# Nanobody variants against a hemerythrin-like protein

The target is a hemerythrin-like domain-containing protein from Agromyces.

Target sequence: MTERLPSTGAPAAPDAPATPCRSDEVVLIHLVFRRLFGDAPGLVRDVAPGDVDRAAFLARHLLGLTEMLHTHHRAEDAFFWDRMAERAPACGLHVTAMRRQHEALSDELDVVDALVDDWKAEADVIAAEHLAVALDQVDRALAVHLDDEERDAFPVLDEVLSEVEWDEISAEVGRERPALPLFLLVGLIMDSLPESERDAWIARELPWPMRAAYRLVGRRSYERQLQRLRPAASSPKGSRPLA

Starting nanobody, numbered sequentially along the chain: QVQLQESGGGLVQAGGSLRLSCAASGRTDDIRFMGWYRQAPGKEREFVATIAVSGYAVYADSVKGRFTISRDNAKNTVYLQMNSLKPEDTAVYYCAAMERFSIFFDVGDPFGFEYWGQGTQVTVSS

All structures and binding effects described here are computed, not measured.

## CDR2 and the CDR3 loop

Variant 1 changes binder Tyr56 to Ala and Val107 to Ser. Predicted binding is reduced against the reference, meaning the best design so far, here the starting nanobody. In the reference, Tyr56 lies against target Glu168 and hydrogen-bonds to Glu172, while Val107 pairs backbone to backbone with target Gly174. The variant has no reliable modelled pose, so lost packing is only a possible explanation.

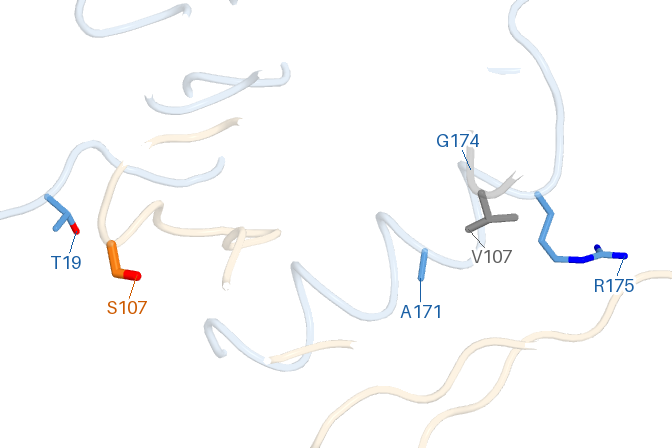
Val107 to Ser, overlaid on the reference pose near target Ala171, Gly174 and Arg175, with the old side chain gray, the new one orange and target residues blue. Only one of the repeated predictions is pictured each time, with dashes for its possible hydrogen bonds; some don't hold up in repeat predictions, and the text doesn't count them.

Variant 2 changes binder Phe105 to Met and Phe111 to His, and predicted binding is essentially unchanged. Both phenylalanines rest on target Met210. Met105 keeps a contact with target Pro207, while His111 only grazes target Pro209. The contacts do not explain why leaving Met210 costs so little. The reference stays.

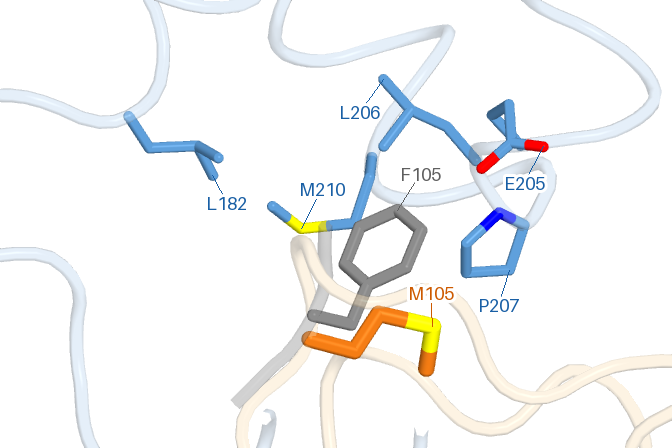
Phe105 to Met, with target Leu182, Pro207 and Met210.

Variant 3, with binder Tyr56 to Asn and Phe111 to Asp, comes out behind in the prediction. It removes the rings that meet target Glu168 and Met210, and cannot be placed with confidence. A carboxylate plausibly suits the nonpolar methionine poorly, but either replacement could be responsible.

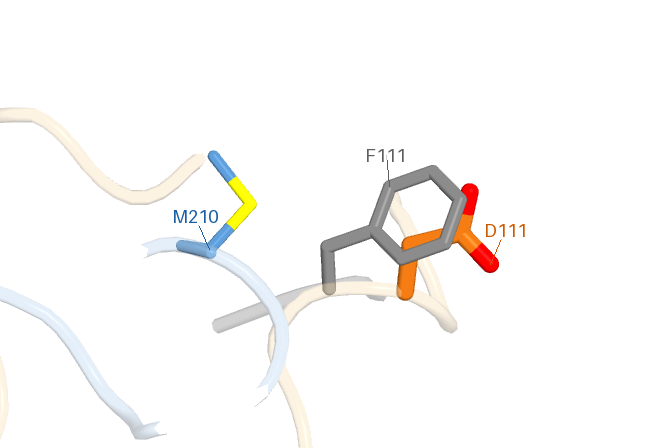
Phe111 to Asp, beside target Met210.

Variant 4 combines binder Ala52 to Arg with Phe101 to Met and is computed to be unfavorable. In the reference, Ala52 hardly reaches target Glu168, and Phe101 covers target Ser170 and Ala171. Arginine might pair with the glutamate but might also be too bulky here; the pose is too uncertain to tell.

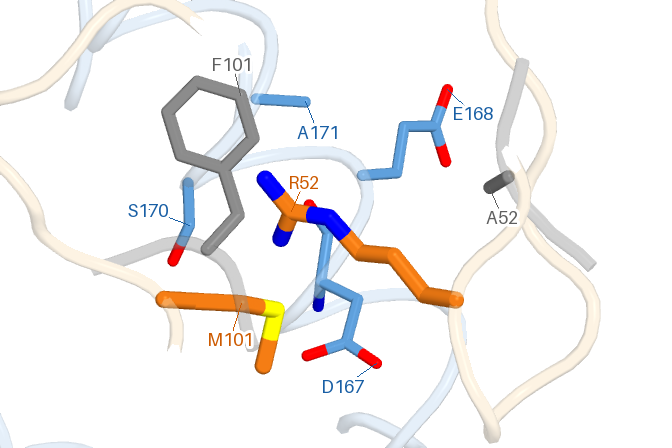
Phe101 to Met and Ala52 to Arg, with target Asp167, Glu168, Ser170 and Ala171.

## CDR1 and the nonpolar stretch of CDR3

In variant 5, binder Phe33 to Val and Phe104 to Asn reduce predicted binding. Phe33 sits against target Asp167 and Ala171, and Phe104 among target Ile29, Ile189 and Trp201. No dependable pose emerges, though a small polar amide seems a poor match for that hydrophobic group.

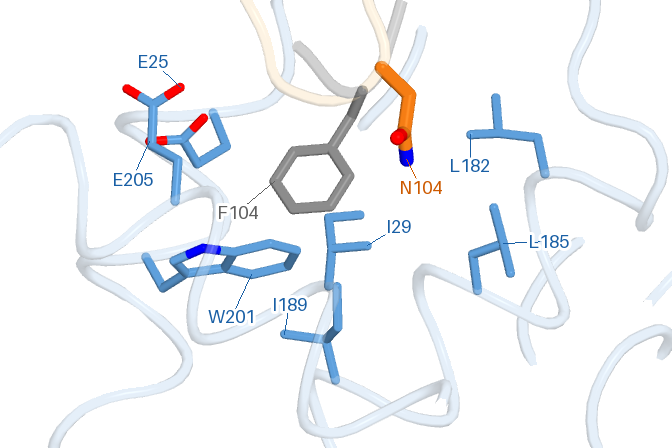
Phe104 to Asn, overlaid on the reference pose near target Ile29, Ile189 and Trp201.

Variant 6 takes binder Phe105 to Tyr and Phe111 to Ser, and falls behind in the prediction. Both replacements add polarity where the reference meets target Met210, and the new contacts are uncertain. Since Met105 with His111 is tolerated, the cost may lie in the added hydroxyl at 105 or the lost bulk at 111.

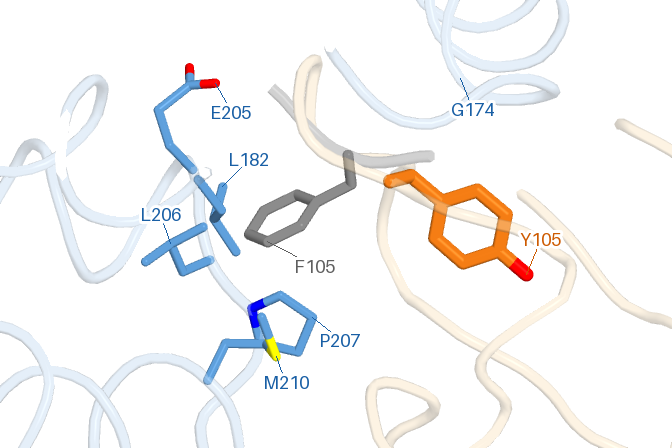
Phe105 to Tyr, with target Leu182, Pro207 and Met210.

Variant 7 carries binder Arg32 to Tyr and Ile103 to Asn. Predicted binding is reduced. Arg32 forms salt bridges with target Glu163 and Asp167, which neutral tyrosine cannot make, and Ile103 leans on target Glu25. Lost charge pairing is a reasonable inference, but there is no trustworthy pose and the replacements are not separated.

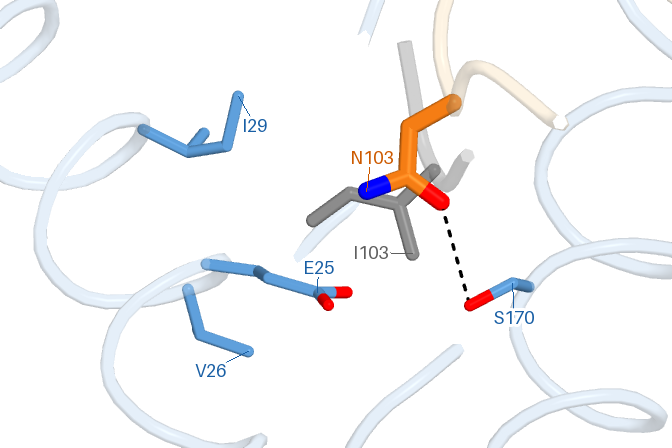
Ile103 to Asn, with target Glu25, Val26, Ile29 and Ser170.

## Around target Ala171 to Pro178

Variant 8 changes binder Val58 to Gln and Asp106 to Tyr. Predicted binding is greatly improved. Gln58 keeps valine's contacts with target Ala171 and Arg175, and adds hydrogen bonds to the Ala171 backbone and to Glu172. Asp106 touches target Glu176 and Arg177, whereas Tyr106 spreads along that loop from Arg175 to Pro178. The ring offers more surface and removes a negative charge near Glu176, though either replacement may contribute. Both are carried forward in the new reference.

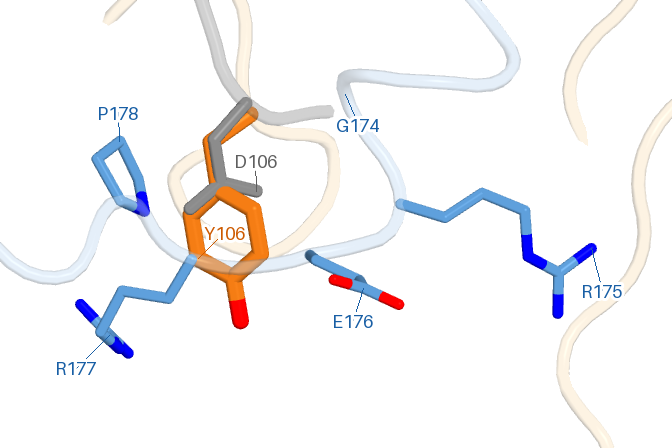
Asp106 to Tyr, along target Gly174 to Pro178.

Variant 9, with binder Gln58 to Val and Phe111 to Leu, is about level in the prediction, so the reference stays. Val58 loses glutamine's hydrogen bonds but still touches target Ala171 and Arg175. Leu111 covers target Pro209 and Met210 as phenylalanine does. This suggests that those hydrogen bonds matter little, although new salt bridges from binder Arg100 to target Glu25 and Glu205 could be compensating.

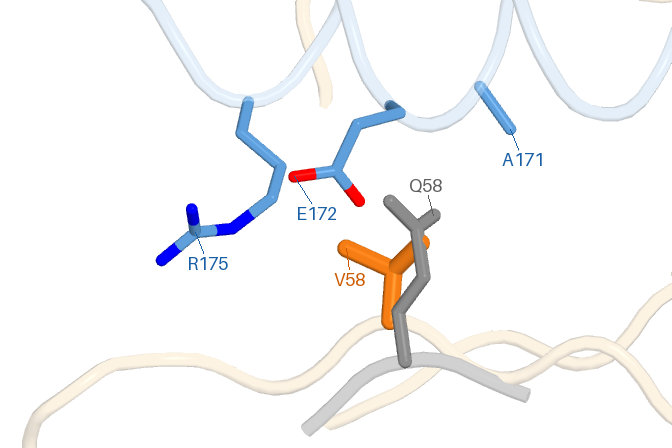
Gln58 to Val, with target Ala171, Glu172 and Arg175.

## The surroundings of binder Phe104

Variant 10 changes binder Gln58 to Val, Phe101 to Gln, Phe104 to Pro and Glu114 to Asp. It comes out far behind in the prediction. In the current reference, Phe104 nestles among target Leu182, Leu185, Val186, Ile189, Trp201, Glu205 and Leu206. Proline retains only Leu182, Leu185 and Val186, and it constrains the backbone. Gln101 keeps target Ser170 but loses Asp167 and Ala171, Val58 gives up the hydrogen bonds, and Asp114 gains one involving backbone with target Trp208. Reduced hydrophobic burial is a likely cause, without being assignable to one replacement.

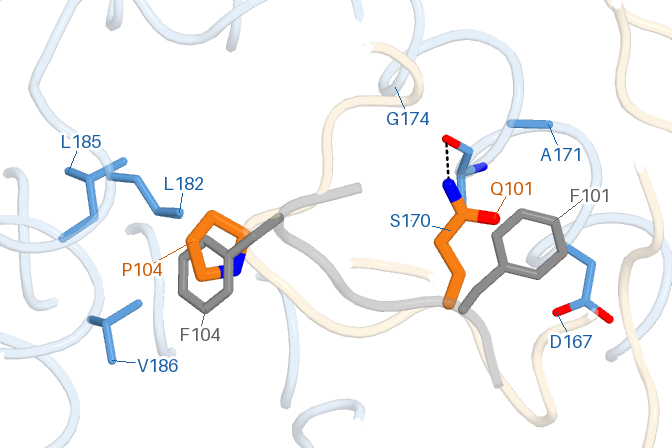
Phe104 to Pro and Phe101 to Gln, with target Ser170, Ala171, Leu182, Leu185 and Val186.

Variant 11 pairs binder Gln58 to Tyr with Phe104 to Val and is computed to be strongly unfavorable. Tyr58 keeps the packing against target Ala171 and Arg175 without the hydrogen bonds. Val104 only brushes target Ile29 and Leu182. Every variant with a smaller residue at 104 falls behind, suggesting that this site needs bulk as well as hydrophobicity, though each carries other replacements.

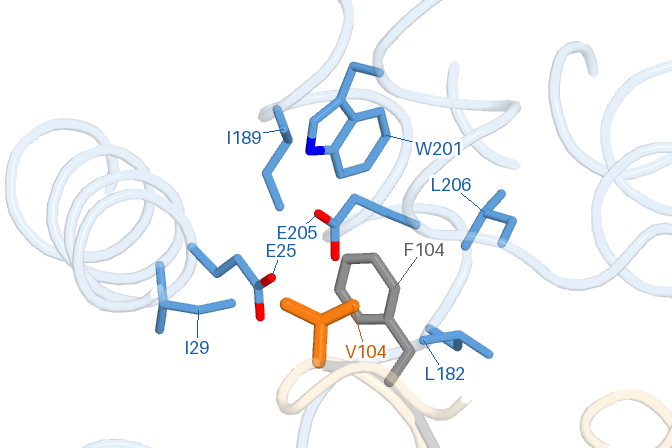
Phe104 to Val, with target Ile29, Leu182, Ile189 and Trp201.

## Along the acidic helix

In variant 12, binder Tyr56 to Ile and Gly112 to Asn leave predicted binding about the same, and neither is kept. Ile56 still rests on target Glu168 but lacks the hydrogen bond to Glu172, so packing may be the more useful role here. Asn112, like glycine, scarcely meets target Pro207 and Met210.

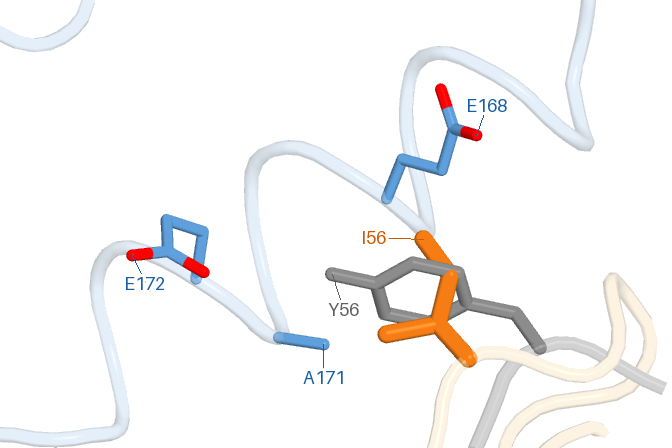
Tyr56 to Ile, with target Glu168, Ala171 and Glu172.

Variant 13 changes binder Arg32 to Leu and Tyr56 to Asn, and predicted binding is sharply reduced. Leu32 touches target Asp167, but the salt bridges to it and to Glu163 are gone. Asn56 leaves target Glu168 and only skims Glu172. Loosening both holds on this acidic helix probably explains the drop, in unknown proportions.

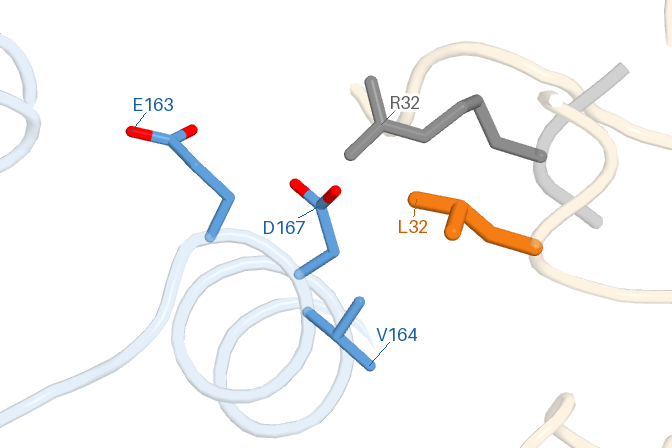
Arg32 to Leu, with target Glu163, Val164 and Asp167.

Variant 14 has binder Gln58 to Val and Ser102 to Pro. The pair is computed to be roughly neutral and is not carried forward. Val58 again packs without hydrogen bonding. Pro102 trades serine's hydrogen bond to the target Glu205 backbone for contact with target Pro207 and Met210, so the added nonpolar packing may balance the polar losses.

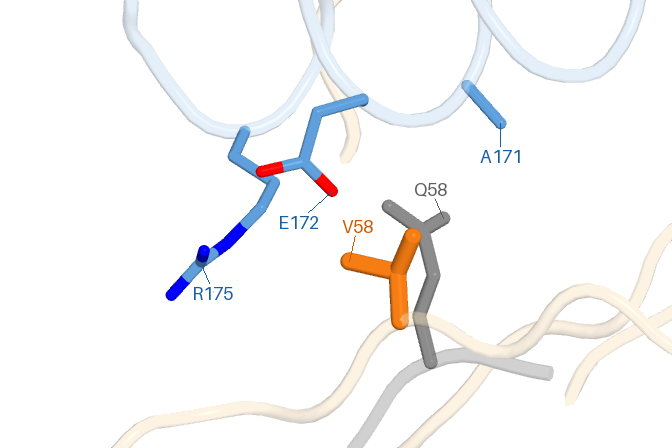
Gln58 to Val, beside target Ala171, Glu172 and Arg175.

## CDR3 near target Met210 and Leu182

Variant 15 changes binder Phe101, Ser102, Phe111 and Gly112 each to Leu, and comes out ahead in the prediction. Leu101 holds target Ser170 and Ala171 but releases Asp167. Leu102 gives up the hydrogen bond to target Glu205 and lies against Glu25. Leu111 extends the contact with target Pro209 and Met210 to Ala213, and pairs its backbone with that of Met210. Leu112 presses on target Met210, which glycine hardly reaches. Broader nonpolar coverage is a plausible reason, though no leucine is tested alone. All four enter the reference.

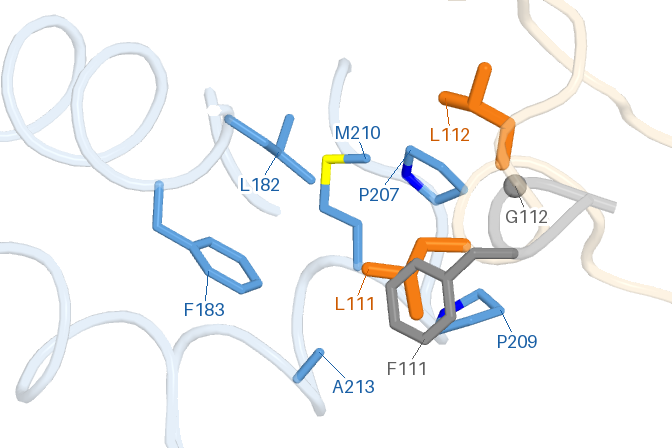
Phe111 to Leu and Gly112 to Leu, with target Phe183, Pro209, Met210 and Ala213.

Variant 16, with binder Asp109 to Trp and Phe113 to Tyr, is computed to be favorable and becomes the reference. Asp109 makes only marginal contact with target Leu182, while Trp109 lies on both Pro178 and Leu182, nonpolar surfaces that suit an indole ring. Binder position 113 stays at the fringe of target Pro209. The contacts point toward tryptophan, but the pairing leaves its share unproven.

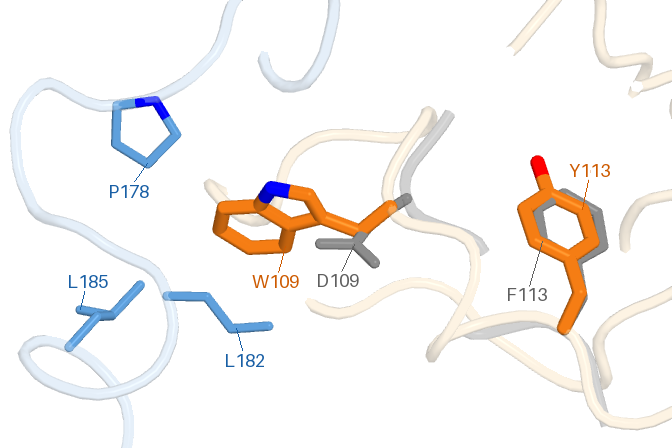
Asp109 to Trp and Phe113 to Tyr, with target Pro178, Leu182 and Leu185.

## The whole interface

Variant 16 is the best design overall, with predicted binding greatly improved over the start. It carries Gln58, Leu101, Leu102, Tyr106, Trp109, Leu111, Leu112 and Tyr113, and its interface is modelled with confidence.

Final sequence: QVQLQESGGGLVQAGGSLRLSCAASGRTDDIRFMGWYRQAPGKEREFVATIAVSGYAQYADSVKGRFTISRDNAKNTVYLQMNSLKPEDTAVYYCAAMERLLIFFYVGWPLLYEYWGQGTQVTVSS

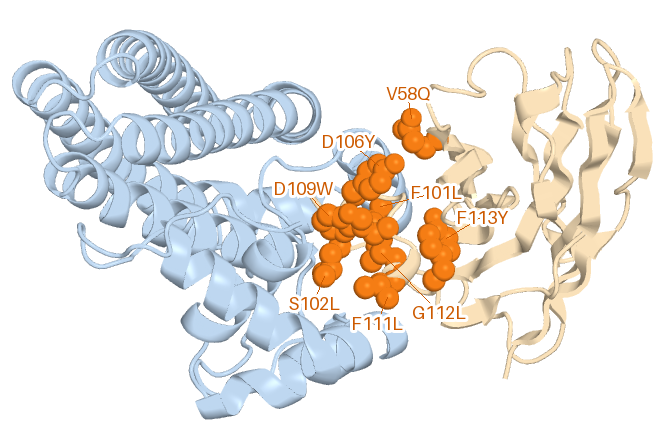
The final complex, with the target pale blue, the binder pale orange and side chains that differ from the start as orange spheres.

The predictions favor a bulky, largely hydrophobic CDR3. In the final model, binder Ile103 contacts target Val26, Phe80 and Trp166, Phe104 meets target Ile29, His72 and Val173, and Phe105 covers target Leu185, Val186 and Ile189. These partners shift between models, so the chemistry is a safer guide than the exact placement. Around this core, the favored designs put aromatic rings at binder 106 and 109, near target Arg175 to Leu182, and leucines at 111 and 112, against target Met210.

Along the acidic helix, the predictions favor a positive charge at binder 32 for target Glu163 and Asp167, and a substantial packing residue such as Tyr or Ile at 56. The best design also keeps Phe33, a hydrophobic residue at 101 and the backbone pairing of Val107 with target Gly174. Binder position 58 appears to accept Gln or Val.

The predictions argue against shrinking binder Phe104, neutralizing Arg32, or placing small polar residues at 56, 103 or 111. Each of these preferences is inferred from replacements made in combination.